# Side-chain changes in a nanobody designed against a bacterial cupin domain

The target is a bacterial cupin domain, a member of a widespread family of β-barrel folds. The modelled site combines a loop bearing acidic, aromatic and proline residues with parts of the neighbouring strands.

Target sequence: MKIDVLTPSCNLSTIRDGRGGIFTWVPPEPIVEFNLLVMHPGKVRGLHYHPHFVEYLLFIDGQGALVTKDDFDDPDCPEEFIHVSRGVCTRTPAGVMHTVYAVTTLTFVAMLTRQWDHCDPPLVQVEPLPHTLEEKR

Starting nanobody sequence: QVQLVESGGGLVRPGGSLRLSCAASGSLSIFEIVGWYRQAPGKQRELVARITAGGDTRYADSVKGRFTISRDNAKNAVYLQMNSLKPEDTAVYYCNAYEKYSVIGEYWGQGTQVTVSS

Here is the predicted structure of the unmutated complex.
Amino acid sequence: MKIDVLTPSCNLSTIRDGRGGIFTWVPPEPIVEFNLLVMHPGKVRGLHYHPHFVEYLLFIDGQGALVTKDDFDDPDCPEEFIHVSRGVCTRTPAGVMHTVYAVTTLTFVAMLTRQWDHCDPPLVQVEPLPHTLEEKR
Amino acid sequence: QVQLVESGGGLVRPGGSLRLSCAASGSLSIFEIVGWYRQAPGKQRELVARITAGGDTRYADSVKGRFTISRDNAKNAVYLQMNSLKPEDTAVYYCNAYEKYSVIGEYWGQGTQVTVSS
């Protein structure tokens, strides 16, 4: 799987003192854009890739799935699922297909290594596989 | 579903001008980027010009100084003013738009033919 799940500085169940905890992720490249996303239950965002930037997602609250396929054009390449919830942090490389599904209200921060609107194109839409969406509009 | 419909294409002599229009069937303001691509016979589709919601523009090197893109969110329209047209500008011109963080984030019009010939 080309999408990485990043490990924070300590387990999220760890409480350092009575004030709570501090949980740190260290991206290996600079972040230049942040977006707060709120998805309602049952909603979907993505089914695309970004040719020009790396995208980090930090999930704040709720339950969902991040879906990827390493080689979208290969029908034998499996779809892979990352369960996403509070404290999950993912790194999606440029050119890697991804889709976010919300099971509950899902809140997360998207962090980009280039400004979205400075990229030409900012995304490439990936068509659904024929065997899964054949005959659907 | 928002649809993009191009108009203003046609036949023009070298050195002439055309203005392409792209009408959006819904609010243009949902799009972070709107623009124009073109495709000549036997060639790949290429970016001609695009404009962001913030008004930042980009042009292909081959059209800089001759073409001007603008957007009018109140009229739900995108325009391409094409001046000093050359035979190599002959192509089908496509209106295009991108919506941020959507399942379908990439939108295309049907295309309008521009032919530059003596």

All structures and binding effects described here are computed, not measured in a laboratory. Residues are numbered sequentially along each chain, not by an antibody scheme. Each mutant is made from the best design so far and compared with it.

## 1. R50Q

In the R50Q mutant, the binder's predicted hold on the target is far weaker. Binder Arg50, in CDR2, forms a salt bridge with target Asp120 and a hydrogen bond to the backbone of target Asp117. Glutamine is shorter and neutral, so loss of the charge pairing is a plausible cause, although the mutant cannot be placed reliably. Arg50 stays.

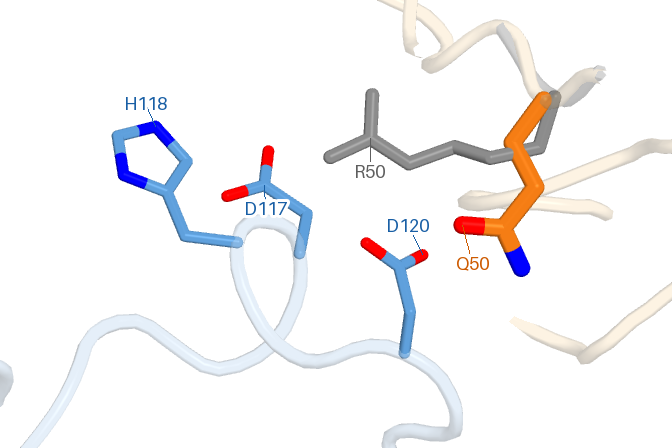
R50Q overlaid on the earlier pose, with the old side chain gray, the new one orange and target Asp117, His118 and Asp120 blue. Only one of the repeated predictions is pictured each time, with dashes for its possible hydrogen bonds; the text goes by what most predictions agree on, which may be fewer bonds.

## 2. E106R

E106R is predicted to leave the nanobody a much weaker binder. Its CDR3 residue Glu106 lies against target Gln125 and hydrogen-bonds to that residue's backbone. Arginine's side chain cannot accept such a bond, which may explain why no dependable binding mode emerges. The change is dropped.

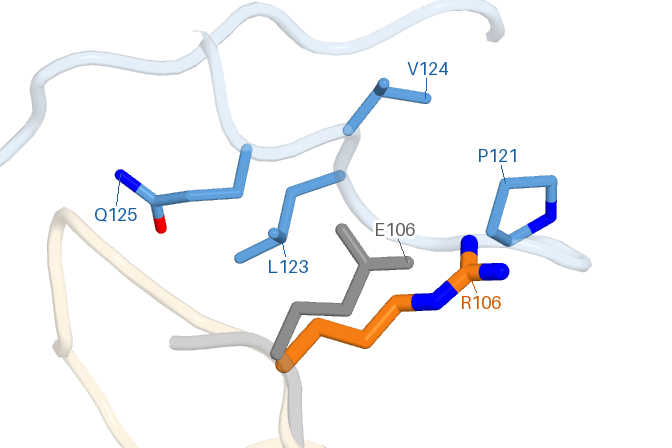
E106R overlaid on the earlier pose, beside target Leu123, Val124 and Gln125.

## 3. I33F

In the I33F mutant, modelled recognition of the target is far poorer. Binder Ile33, in CDR1, nestles against target Trp116, Asp117 and Pro122. Phenylalanine is also hydrophobic, but its ring may be too bulky for this space. The mutant's contacts are uncertain, and it is set aside.

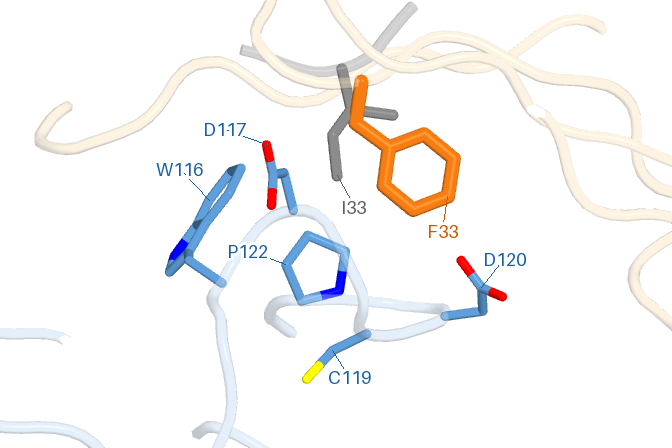
I33F beside target Trp116, Asp117 and Pro122.

## 4. I33F and R50I

Under I33F and R50I, computed affinity falls sharply. The bulky ring returns to CDR1, while isoleucine in CDR2 removes the charge that pairs with target Asp120. No reliable complex is obtained, so there is no sign that shortening one side chain makes room for the other. Neither change is kept.

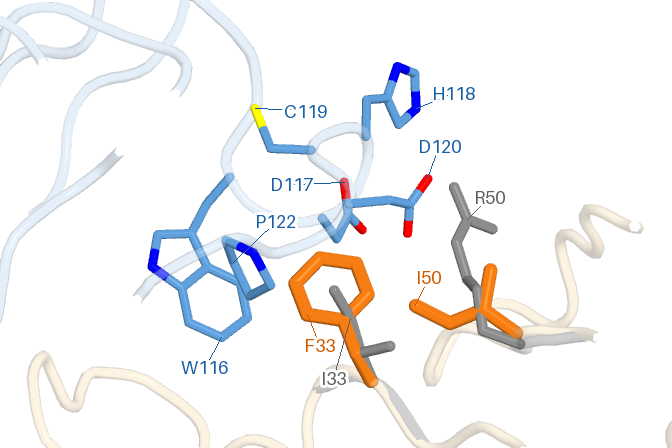
I33F and R50I overlaid on the earlier pose, near target Trp116, Asp117, Asp120 and Pro122.

## 5. E32R

With E32R, the binder's hold on the target is predicted to be stronger. Binder Glu32, in CDR1, rests on target Trp116 and Asp117, bringing like charges together. Arginine preserves the packing and forms a salt bridge with Asp117. Turning repulsion into attraction probably outweighs the loss of binder Arg50's hydrogen bond to the target backbone. This mutant becomes the best design so far.

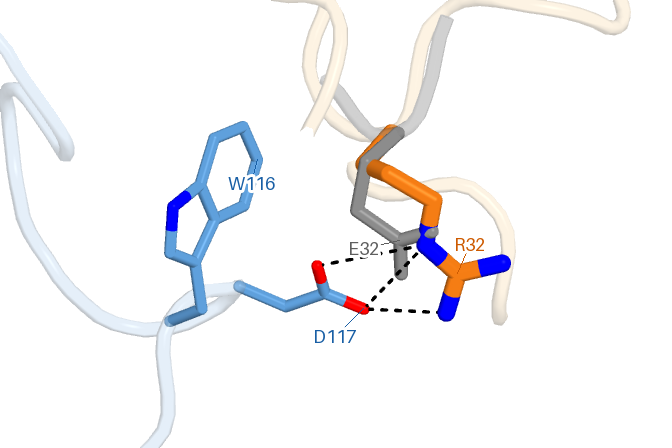
E32R beside target Trp116 and Asp117.

## 6. D56A and G105R

D56A with G105R yields a far weaker predicted binder. Beforehand, Asp56 in CDR2 only grazes target His118, and Gly105 in CDR3 brushes target Leu123 and Gln125. Arginine may crowd the interface or disturb a loop shape that glycine permits, but without a trustworthy structure or separate mutants, the cause is unresolved. Both changes are dropped.

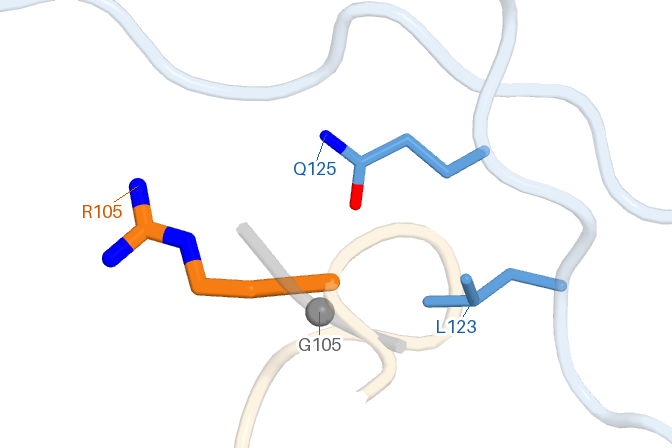
G105R overlaid on the earlier pose, beside target Leu123 and Gln125.

## 7. R50N and Y101M

With R50N and Y101M, predicted recognition is poorer than in the best design so far. Binder positions 50 and 58 both lose their salt bridges to target Asp120, although binder Tyr37 gains a hydrogen bond to it. In CDR3, Tyr101 contacts target Asn35, Leu37 and Ala110 and bonds through its backbone to target Arg45, whereas methionine merely skims Arg45. Either set of losses could matter, and neither change is kept.

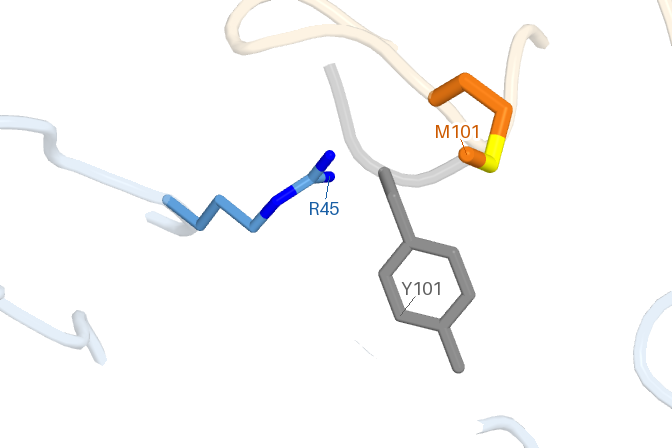
Y101M near target Arg45, with the old binder overlaid on the new pose.

## 8. Y101K and I104R

Under Y101K and I104R, modelled affinity hardly moves. Binder Lys101 gives up the tyrosine's side-chain contacts but keeps the backbone hydrogen bond to target Arg45. Also in CDR3, Arg104 replaces a scarcely engaged isoleucine and forms a salt bridge with target Glu134. The effects may cancel, or both may be small. The mutant is not adopted.

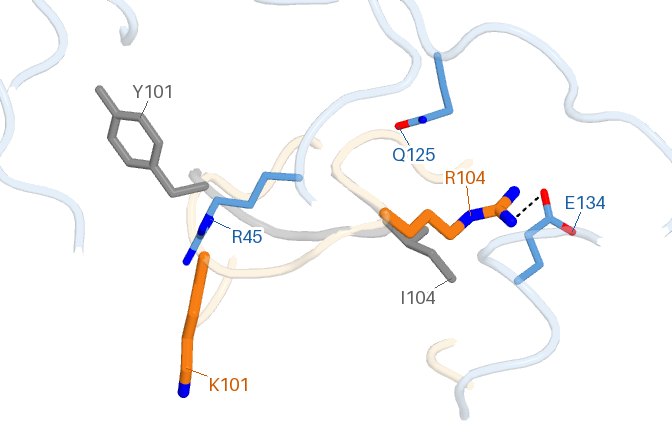
Y101K and I104R near target Arg45, Gln125 and Glu134, with the old binder overlaid on the new pose.

## 9. K100L

In the K100L mutant, the computed hold on the target is much weaker. Binder Lys100, in CDR3, lies along target Trp116, forms a salt bridge with target Glu33 and hydrogen-bonds to target Asn35. Leucine retains only the tryptophan contact, and binder Arg32 also loses its packing against target Asp117. The site appears to need lysine's charged tip as well as its hydrocarbon stem. Lys100 stays.

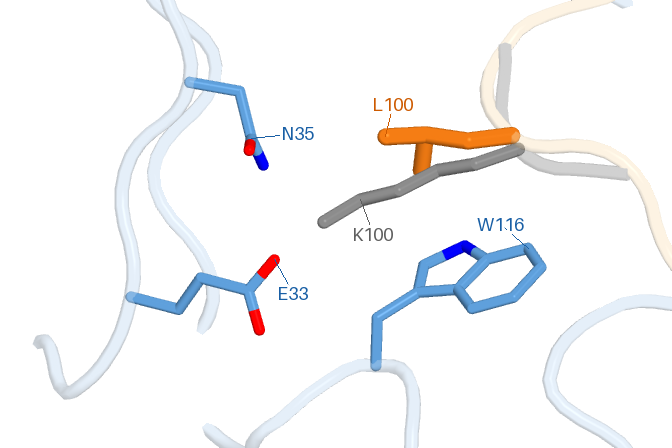
K100L beside target Glu33, Asn35 and Trp116.

## 10. R50K and S102Q

R50K and S102Q are expected to make the nanobody a much weaker binder. Binder Lys50 hydrogen-bonds to the backbone of target Cys119 instead of pairing with Asp120. Position 102 in CDR3 makes only glancing contact before and after. Positive charge alone may therefore not replace arginine's reach and geometry, though the glutamine could also contribute. Both changes are dropped.

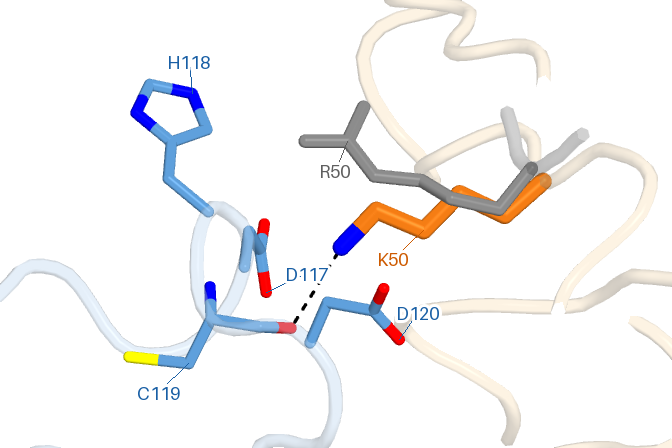
R50K beside target Asp117, Cys119 and Asp120.

## 11. Y101V

In the Y101V mutant, predicted recognition roughly equals that of the best design so far. Valine loses the contacts with target Asn35, Leu37 and Ala110 but preserves the backbone bond to target Arg45. Binder Lys100 trades its hydrogen bond to Asn35 for a backbone bond to Arg45. The aromatic ring thus seems dispensable, but the change is not adopted.

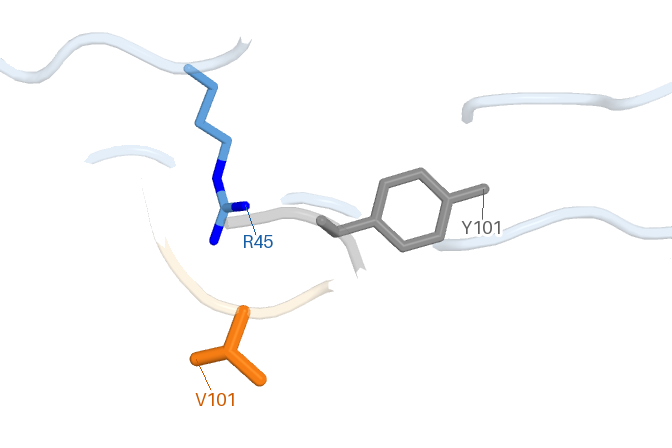
Y101V near target Arg45, with the old binder overlaid on the new pose.

## 12. D56L and Y101D

Under D56L and Y101D, predicted affinity moves downward. Binder position 56 remains in marginal contact with target His118. Binder Asp101, like valine, keeps just the backbone bond to target Arg45, so ring loss alone is an unlikely explanation. A carboxylate near target Leu37 and Ala110 may be costly to desolvate, or the new leucine may be responsible. Neither change is kept.

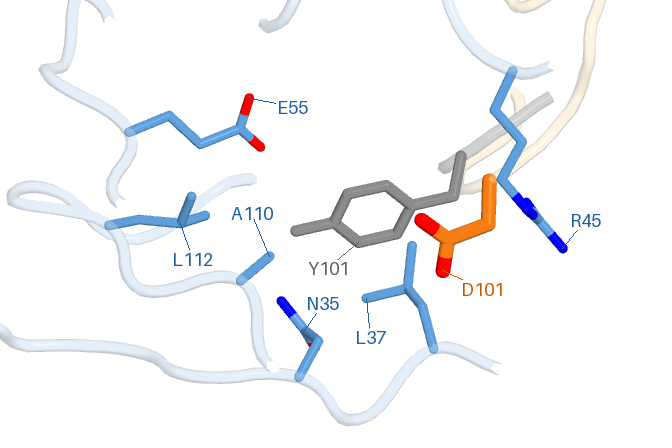
Y101D among target Asn35, Leu37, Arg45, Glu55 and Ala110.

## 13. R32Q and Y98L

With R32Q and Y98L, the binder's modelled grip is far weaker. Binder Gln32 replaces the salt bridge to target Asp117 with a hydrogen bond. In CDR3, Tyr98 spans target Trp116, Pro121, Pro122 and Leu123, while leucine reaches only Pro122. Binder Ile33, Leu47 and Arg50 also lose some packing, and new contacts from binder Arg50 and Val103 apparently fail to compensate. Both changes may contribute, and both are dropped.

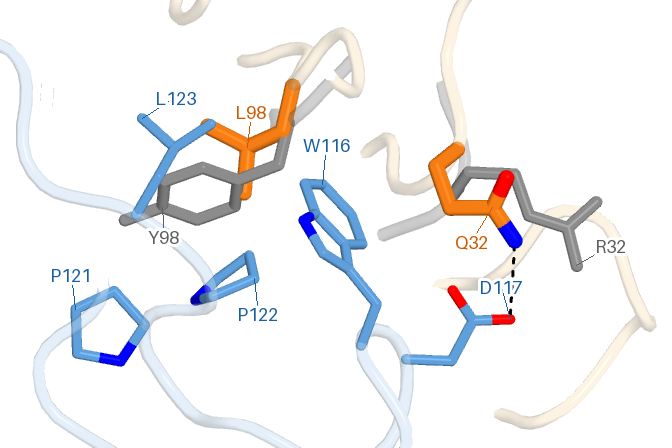
R32Q and Y98L beside target Trp116, Asp117, Pro121, Pro122 and Leu123.

## 14. K100I and Y101T

K100I and Y101T leave a far weaker binder in the prediction. The nanobody shifts on the target. Its Ile100 touches target Trp116 and makes a backbone bond to target Arg45, which binder Thr101 now scarcely reaches. The polar links to target Glu33 and Asn35 disappear, as with K100L, suggesting a shared cause. The mutant is set aside.

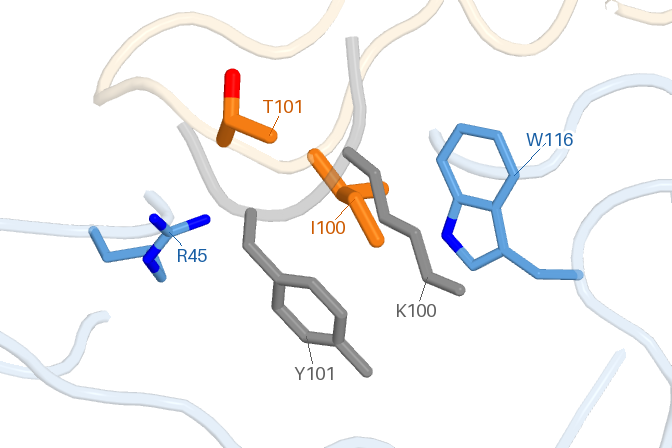
K100I and Y101T near target Arg45 and Trp116, with the old binder overlaid on the new pose.

## 15. I33V and S102G

With I33V and S102G, computed recognition improves over the best design so far. Binder Val33 stays against target Asp117 but withdraws from Trp116 and Pro122, and binder Gly102, like the serine before it, only brushes the target. Binder Tyr101 also loses its contacts with target Asn35 and Leu37. These contacts do not explain the gain. Smaller residues might relieve strain, but neither change can be credited alone. Both are carried forward.

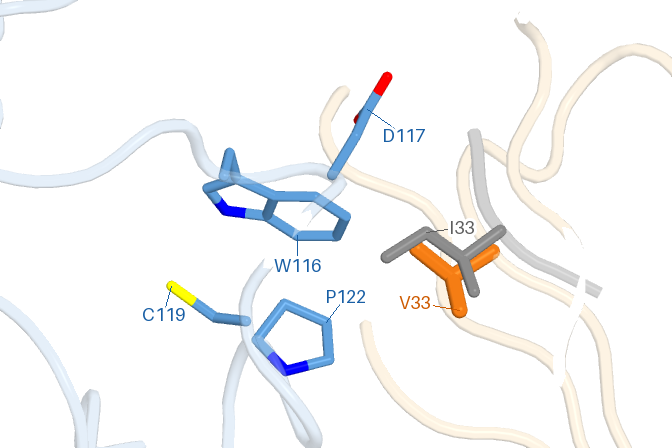
I33V beside target Trp116, Asp117 and Pro122.

## 16. R32E

Under R32E, predicted affinity drops steeply. Restoring the original glutamate removes the positive partner of target Asp117, and the nanobody can no longer be positioned with confidence. This supports the inference that charge complementarity matters here. Binder Arg32 stays.

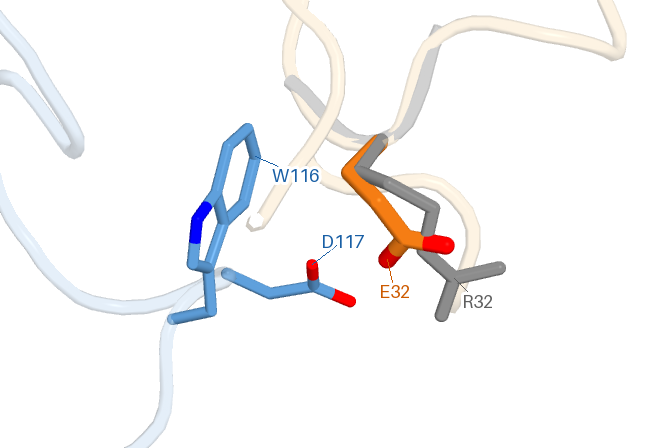
R32E overlaid on the earlier pose, beside target Trp116 and Asp117.

## 17. Y101V

When Y101V is made alongside the retained Val33 and Gly102, the binder's predicted hold is essentially unchanged. The tyrosine now engages mainly through its backbone bond to target Arg45, which valine also makes. That probably explains the tolerance, and the tyrosine is retained.

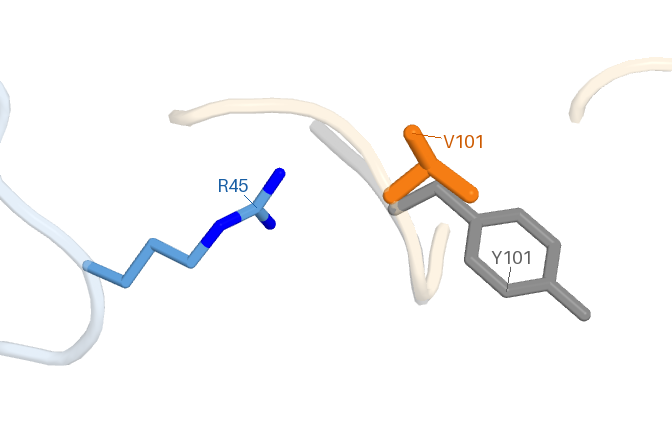
Y101V beside target Arg45.

## Final design

The best design overall is mutant 15, which carries E32R, I33V and S102G. It is predicted to bind far better than the starting nanobody, with moderate confidence in the modelled interface.

Final sequence: QVQLVESGGGLVRPGGSLRLSCAASGSLSIFRVVGWYRQAPGKQRELVARITAGGDTRYADSVKGRFTISRDNAKNAVYLQMNSLKPEDTAVYYCNAYEKYGVIGEYWGQGTQVTVSS

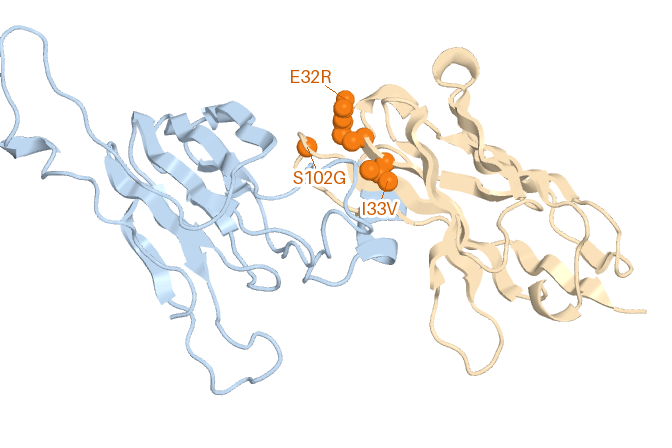
The final complex, with the target pale blue, the binder pale orange and the side chains that differ from the start as orange spheres.

## What the target favors in a binder

The predictions favor positive side chains facing the target's acidic residues: binder Arg32 at target Asp117, binder Arg50 and Arg58 at target Asp120, and binder Lys100 at target Glu33 and the nearby Asn35. Single changes support positions 32, 50 and 100, whereas the case for Arg58 rests on modelled contacts.

Around these charges, the favored binder spreads Tyr98 across the target's tryptophan and prolines and uses Glu106 to bond with the backbone of target Gln125. Small residues at binder positions 33 and 102 are favored as a pair. At binder position 101, the backbone bond to target Arg45 appears more important than the ring.

The predictions disfavor glutamate at binder position 32, phenylalanine at 33, replacement of Arg50, an aliphatic residue at 100 and arginine at 106. Leucine at 98, aspartate at 101 and arginine at 105 also warrant caution, although each appears only alongside another change.